# Design review: an antibody Fv against a bacterial DUF1653 domain-containing protein

Target, DUF1653 domain-containing protein: MKLPEPLPGRYRHYKGGEYEVVGVARHSESDEQLVVYRCLYDNNSLWVRPLAMFLETVPVDGRELPRFERIRAELPG

Starting Fv, with heavy (HC) and light (LC) chains each numbered sequentially: VH: QVQLVQSGAEVKKPGASVKVSCKGSGYTFENYVIHWVRQAPGQRLEWIGEILAGRDFIKYNQKFKGRVTLTVDISASTAYMELSSLRSEDTAVYYCARGPDDPDSDILPIWGQGTLVTVSS VL: DVVMTQSPLSLPVTPGEPASISCRSSQSLDLGIGYTKLNWYLQKPGQSPQLLIYGVSNRASGVPDRFSGSGSGTDFTLKISRVEAEDVGVYYCMQGYGGLITFGQGTKVEIK

Structure prediction before any mutation:
């Protein structure tokens, strides 16, 4: 069984910003899958990115880091 | 309006260090990547590195390893590039440039005016 | 590192005539997603570089429509449909694949 990826939730970009993934959309004309996510450090702007790019790793100083890494939400208190 | 204003020209001797400043205005400084690029006389543009102030992210071109340090002072909305152990081939105009609000974008829409650093023995 | 190679390196032009600049990358810049990180800059004499084209074919704000970009894979082209006197300067292609930025050698466009 194939689970949908990326799961909705909180993510950290490899450069340190945090985002909330809403889900994956399909472009109505190209059929391309796009991750829909919200920038949490500005005016909550909404962004899209091709699914493959969202899921890839990037090289940083000889290491492969996930472009976006899911982070656990913790309950306050 | 968004502007990047750099410090003035510098003349240095081999072995010295130089620290170039780049003051940003008209935007939320800590949310944008600042890139550093240099151009020696008659040569192509050469990327030095990038820094994202509010996130403690820095990436350097390997060519400059051990000699370049990128820093920021968020309260002053200013980025700095320090290059040590200067050689005559480091003579160049040094630019800062700001990326767009997408940190994955490599587009450089906004550039400082450039800072000439001359290294002569 | 991805090497960017421009041709020609020098391009004398007559005002009103078209110009074409080629940029070739040492590896494909296609990411399989329809967006290619290939950009063009103009550095006018005595000035900082200015963005002309991003993502192969998108004109930056304020750039006249006589500038157009095209290409895919390893081969990219910047065209100026009718060269004007203010278009003189050095044109650079730039790529950012893998977060590492490299520029072409530059193409000097000048009025003959």
């Amino acid at each position: 069984m194939k689970l949908p990826e990326p799961l909705p939730g909180r993510y950290r970009h490899y450069k340190g910003g945090e985002y909330e993934v809403v889900g994956v959309a399909r472009h109505s004309e190209s059929d391309e899958q796009l991750v829909v996510y919200r920038c949490l450090y500005d005016n909550n702007s909404l962004w899209v990115r091709p699914l493959a790019m969202f899921l890839e790793t990037v090289p940083v100083d000889g290491r492969e880091l996930p472009r976006f890494e899911r982070i656990r939400a913790e309950l306050p208190g | 309006q968004v502007q990047l204003v750099q410090s003035g020209a510098e003349v240095k001797k081999p072995g010295a260090s130089v620290k170039v400043s780049c003051k940003g205005s008209g935007y939320t400084f800590e949310n944008y990547v600042i890139h550093w690029v240099r151009q020696a006389p008659g040569q192509r543009l050469e990327w030095i590195g990038e820094i994202l102030a509010g996130r403690d992210f820095i990436k350097y071109n390997q060519k400059f390893k051990g000699r370049v340090t990128l820093t920021v002072d968020i309260s002053a909305s200013t980025a700095y590039m320090e290059l040590s152990s200067l050689r005559s081939e480091d003579t160049a105009v040094y630019y800062c440039a700001r990326g767009p609000d997408d940190p994955d974008s490599d587009i450089l829409p906004i550039w400082g005016q450039g800072t000439l650093v001359t290294v002569s023995s | 590192d991805v090497v960017m190679t421009q041709s020609p390196l020098s391009l004398p032009v007559t005002p009103g005539e078209p110009a074409s600049i080629s940029c070739r990358s040492s590896q494909s810049l296609d990411l399989g997603i329809g967006y290619t990180k290939l950009n063009w800059y103009l550095q006018k004499p005595g000035q900082s570089p200015q963005l002309l084209i991003y993502g192969v074919s998108n004109r930056a704000s304020g750039v006249p429509d006589r500038f157009s970009g095209s290409g895919s894979g390893t081969d990219f082209t910047l065209k100026i449909s009718r060269v004007e006197a203010e278009d003189v300067g050095v044109y650079y292609c730039m790529q950012g694949y893998g977060g590492l930025i490299t520029f072409g050698q530059g193409t000097k466009v000048e009025i003959k």

All structures here are modeled, and every binding effect is a prediction, not a measurement.

## CDR-L1 and the heavy-chain loops

Step 1 is LC I33V, and for this variant binding to the target probably stays about the same. The shorter CDR-L1 side chain trades packing on target M53 for packing on target E32, apparently an even exchange. The starting Fv remains the working design.

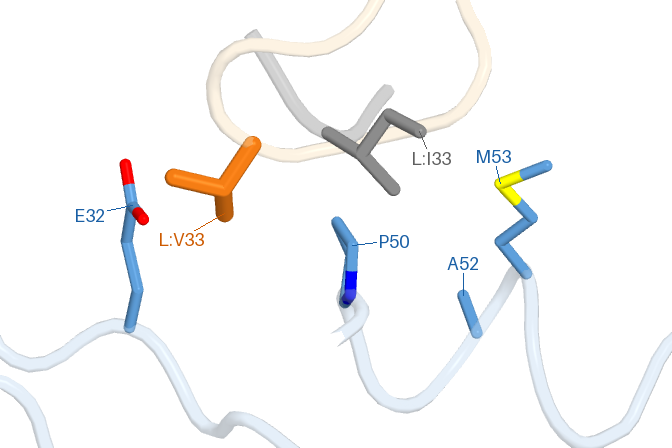
LC I33V, with the old side chain in gray, the new one in orange, and target E32, P50, A52 and M53 in blue. Here and below, any dashes link polar atoms that lie close in one sampled model; the text goes by what most predictions agree on, which may be fewer bonds.

Step 2, HC P103I, is flagged for a predicted loss of affinity. This CDR-H3 proline rests against target H13 while its backbone hydrogen-bonds to target K15. The variant cannot be placed reliably on the target, so a role for proline's rigidity in shaping the loop is only an inference. Proline stays.

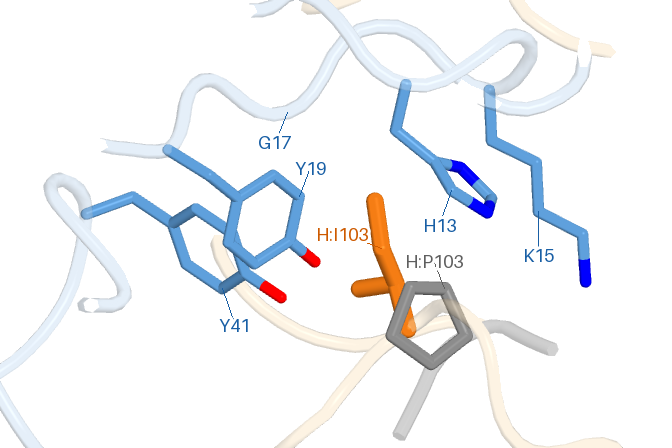
HC P103I with target H13, K15 and Y19.

In step 3, the binder bearing HC E50V and LC I33T is predicted to hold the target less well than the working design. Valine cannot make the CDR-H2 glutamate's salt bridge to target K15, and threonine puts a polar group where isoleucine meets target M53. The modeled complex is too uncertain to blame either mutation, and neither is kept.

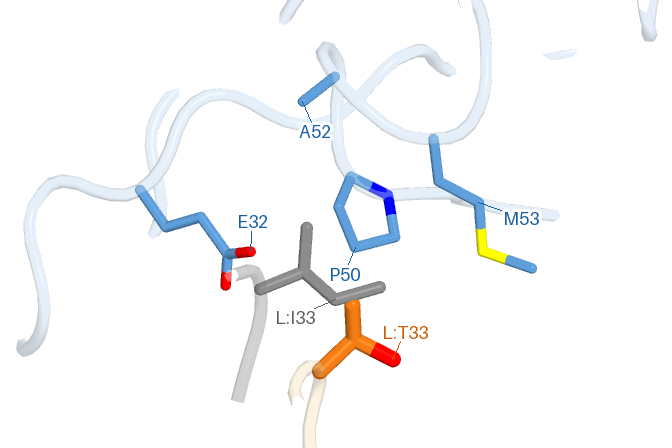
LC I33T with target E32, P50 and M53.

Binding after step 4, HC R55M with HC D104E, is computed to be weaker. In the working design, HC R55 lies against target G16 and Y41, while HC D104 hydrogen-bonds to target H13 and forms salt bridges with target R49 and R67. Glutamate keeps the charge but may be too long for that network. This is tentative, since the mutations come together and yield no dependable binding geometry. Both are dropped.

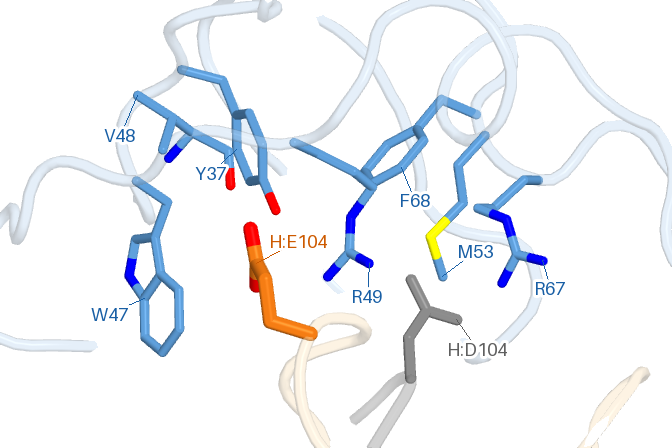
HC D104E, overlaid on the working design's pose, with target W47, R49 and R67.

## CDR-L3

Step 5 is LC G98R, and for this variant predicted binding improves. Glycine only grazes target P59. Arginine packs against it, hydrogen-bonds to the backbone of target T57 and forms a salt bridge with target E64, so both reach and charge seem useful. Elsewhere, HC R55 picks up target G17, HC D106 pairs with target K15, and the LC I33 backbone hydrogen-bonds to target E32. The mutation joins the working design.

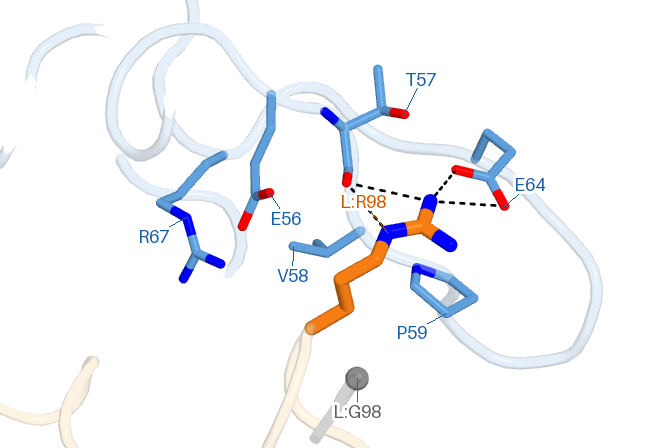
LC G98R with target T57, P59 and E64.

## CDR-H2 and CDR-L1

Step 6, HC R55Y with HC F57Y, registers as roughly neutral for predicted affinity. Tyrosine at HC 55 still covers target G16 and G17 but lacks arginine's contacts with target K15 and Y41. At HC 57, tyrosine meets target Y14 and K15 as phenylalanine does, with no evident use for its hydroxyl. The LC I33 backbone bond to target E32 lapses, and the pair is not adopted.

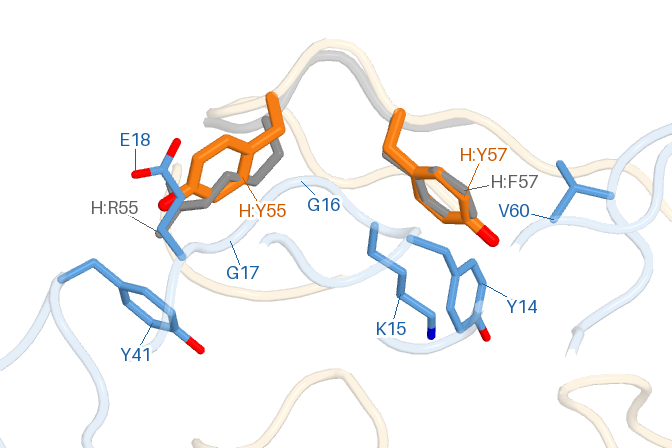
HC R55Y and HC F57Y with target Y14, K15, G16, G17 and Y41.

In step 7, the binder bearing HC R55F and LC L31Y is expected to grip the target better than the working design. HC F55 covers target G16, G17 and Y41, where the glycines plausibly leave room for a flat ring. LC Y31 retains leucine's contact with target M53, packs against target E56 and hydrogen-bonds to target E56 and R67. HC F57 also reaches target V60, and LC K37 no longer sits near the like charge of target R67. Both mutations are carried forward, their separate contributions unknown.

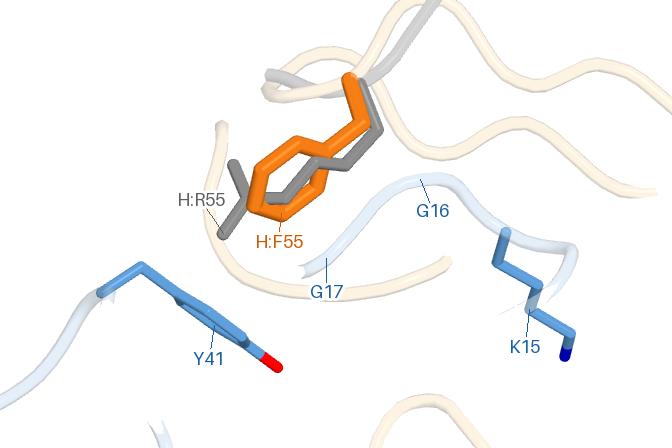
HC R55F with target K15, G16, G17 and Y41.

Binding after step 8, HC F57L, is predicted to be much weaker. Leucine still touches target Y14 and K15 but loses target V60. The HC Y60 backbone bond to target D61 also goes, as do LC Y35's contacts with target V48 and R49, although HC L52 gains target K15. The aromatic ring may help seat the wider interface, and phenylalanine stays.

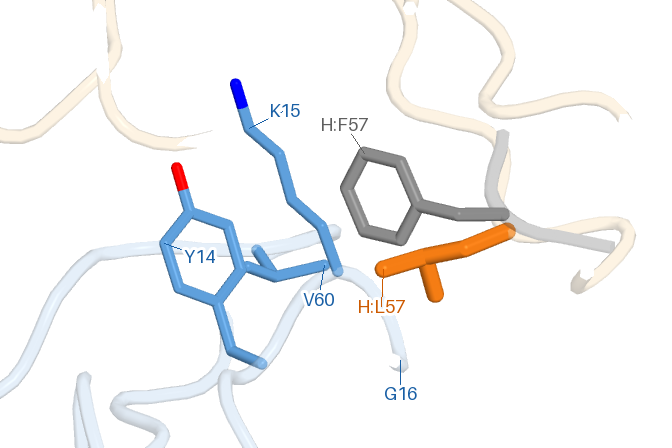
HC F57L with target Y14, K15 and V60.

Step 9 combines LC Y35V and LC K37N, and binding probably persists about unchanged. Valine keeps tyrosine's contact with target P50 but gives up packing on target R49 and a hydrogen bond to the target V48 backbone. Asparagine sheds lysine's marginal contact with target M53. A new hydrogen bond from HC S105 to target R49 may compensate. The working design is unchanged.

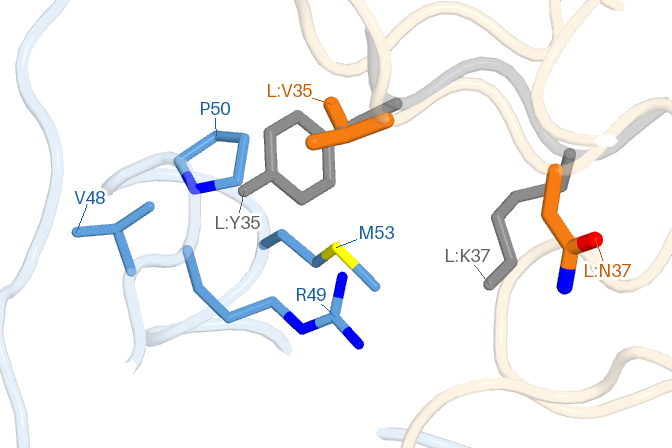
LC Y35V and LC K37N with target V48, R49, P50 and M53.

## CDR-H3 and the light-chain loops

Step 10, HC D102L with LC Y31N, is flagged for a large loss of predicted affinity. Leucine preserves aspartate's packing on target W47 but not its salt bridge to target R49. Asparagine merely brushes target E56, losing tyrosine's hydrogen bonds. The Fv shifts, gaining CDR-H1 contacts with target Y41 and D42 while losing heavy-chain contacts with target V60 and D61. Neither mutation is kept.

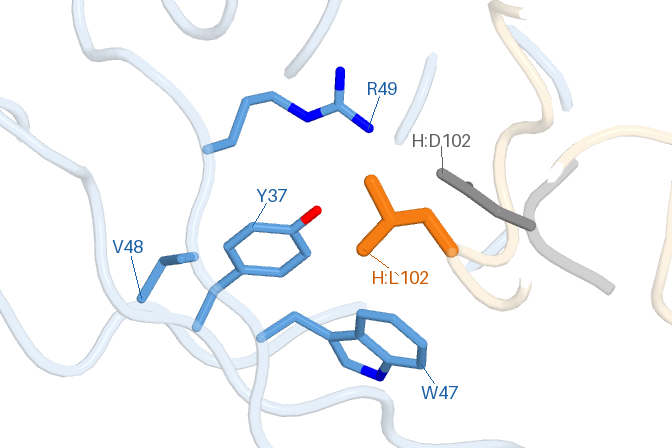
HC D102L with target W47, V48 and R49.

In step 11, the binder bearing HC D102R alone is modeled as binding less well than the working design. Packing on target W47 survives, but a positive side chain replaces the acidic partner of target R49, suggesting that charge matters here. Despite some gains elsewhere, hydrogen bonds from HC P103, LC Y31 and LC Y35 to target K15, R67 and V48, respectively, disappear. Aspartate stays.

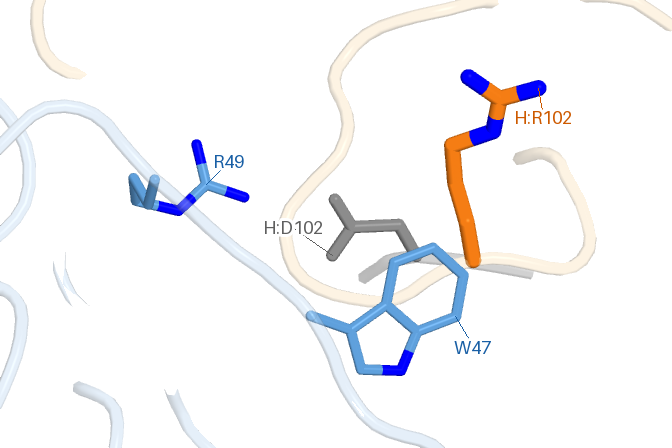
HC D102R with target W47 and R49.

Binding after step 12, HC D102I with LC R98W, is computed to be far weaker. Isoleucine likewise touches target W47 without pairing with target R49. Tryptophan lies on target V58 and P59 but forfeits arginine's bonds to target T57 and E64, and heavy-chain contacts with target V60 and D61 fall away. Nonpolar bulk seems a poor substitute for these charge pairs, and both mutations are dropped.

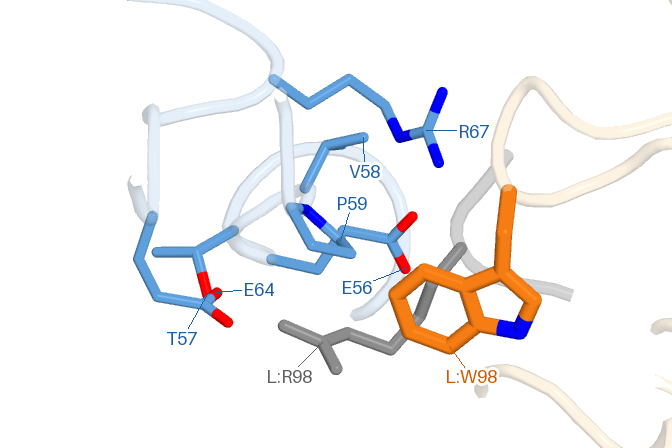
LC R98W with target T57, V58, P59 and E64.

Step 13 pairs HC P103L with LC G32E, and predicted binding deteriorates. Leucine keeps the backbone bond to target K15 and adds packing on target K15 and Y41. The new LC glutamate presses against target P50 and the like-charged target E32, which glycine only skims. Repulsion, a looser CDR-H3 or the lost hydrogen bonds to target D61 and V48 could each contribute. The pair is set aside.

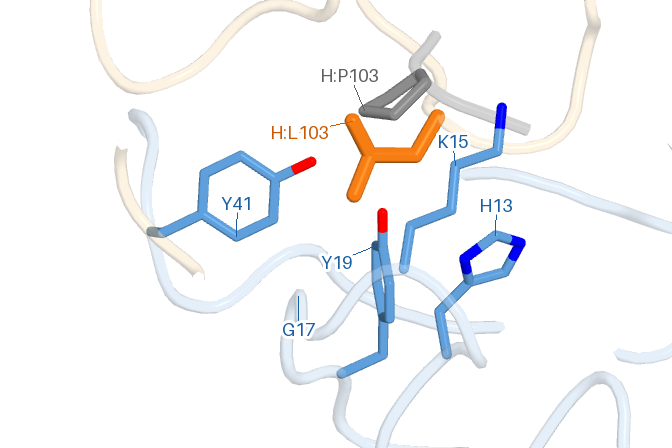
HC P103L with target H13, K15 and Y41.

## CDR-H1, CDR-H2 and the light-chain loops

Step 14, HC N31K with HC G54L, is flagged for a predicted gain in affinity. Neither original residue holds a stable target contact in the working design. Lysine in CDR-H1 now forms a salt bridge with target D42, and leucine in CDR-H2 supplies nonpolar surface against target Y41. The pair appears to extend the interface, and both enter the working design.

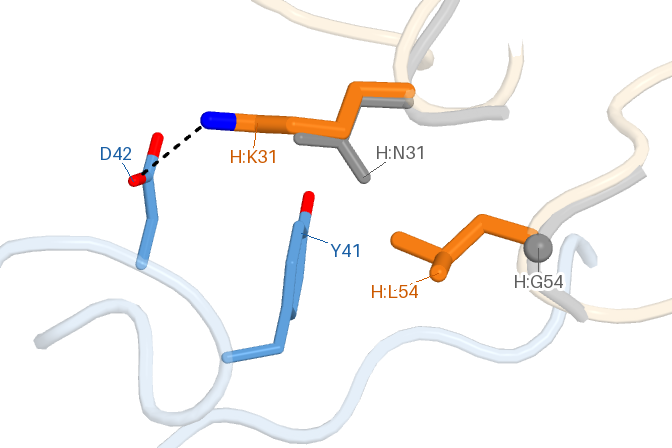
HC N31K and HC G54L with target Y41 and D42.

In step 15, the binder bearing LC Y31N and LC R98Q is expected to hold the target more loosely than the working design. Asparagine loses tyrosine's contacts with target P50, M53, E56 and R67. Glutamine preserves the bond to the target T57 backbone and the packing on target P59, but has no charge for target E64. Either loss could explain the result, and neither mutation is retained.

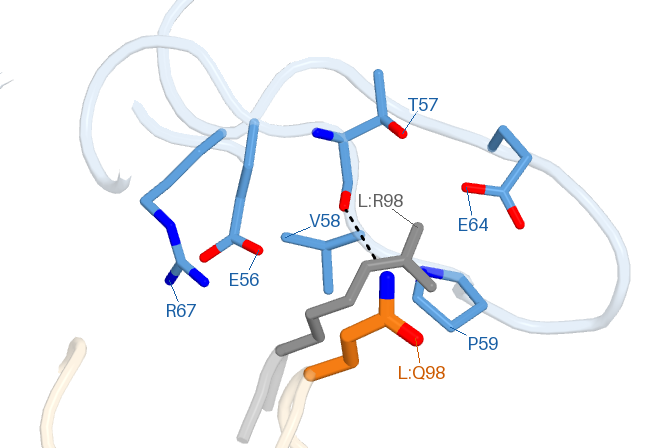
LC R98Q with target T57, P59 and E64.

Binding after step 16, HC V33N with LC G32S, is predicted to be weaker. HC 33 has only glancing contact with target K15 before and after, while serine adds packing on target E32 and P50. The contacts do not explain the decline, and the working design stands.

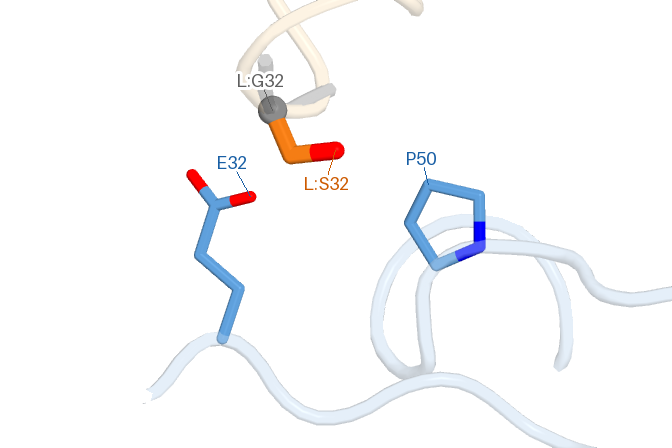
LC G32S with target E32 and P50.

## The whole interface

The best design comes from step 14 and carries HC N31K, G54L and R55F with LC L31Y and G98R. Its interface is modeled with confidence, and its predicted binding is far better than that of the starting Fv.

Final Fv: VH: QVQLVQSGAEVKKPGASVKVSCKGSGYTFEKYVIHWVRQAPGQRLEWIGEILALFDFIKYNQKFKGRVTLTVDISASTAYMELSSLRSEDTAVYYCARGPDDPDSDILPIWGQGTLVTVSS VL: DVVMTQSPLSLPVTPGEPASISCRSSQSLDYGIGYTKLNWYLQKPGQSPQLLIYGVSNRASGVPDRFSGSGSGTDFTLKISRVEAEDVGVYYCMQGYRGLITFGQGTKVEIK

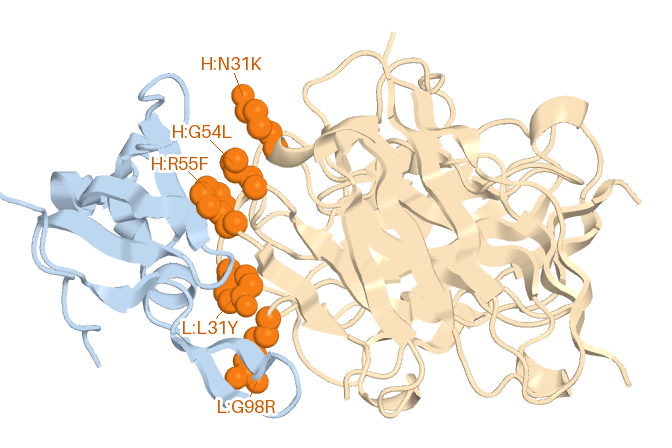
The final complex, with the target in pale blue, the binder in pale orange and side chains that differ from the start as orange spheres.

The predictions favor matched charges: aspartate at HC 102 for target R49, aspartate at HC 104 for target R49 and R67, glutamate at HC 50 for target K15, arginine at LC 98 for target E64, and lysine at HC 31 for target D42. Single mutations support HC 102 and LC 98; the others rest on paired changes.

They also favor an aromatic ring at HC 57 against target Y14, K15 and V60, and proline at HC 103. Paired changes point to phenylalanine at HC 55 over target G16 and G17, leucine at HC 54 beside target Y41, and tyrosine at LC 31 to combine packing with hydrogen bonds to target E56 and R67. LC 33, 35 and 37 appear to allow some variation.

The predictions argue against replacing salt-bridging residues with neutral or oppositely charged ones, and against shrinking the aromatics at HC 57 and LC 31. More tentatively, they favor keeping glycine at LC 32, where an acid would face target E32.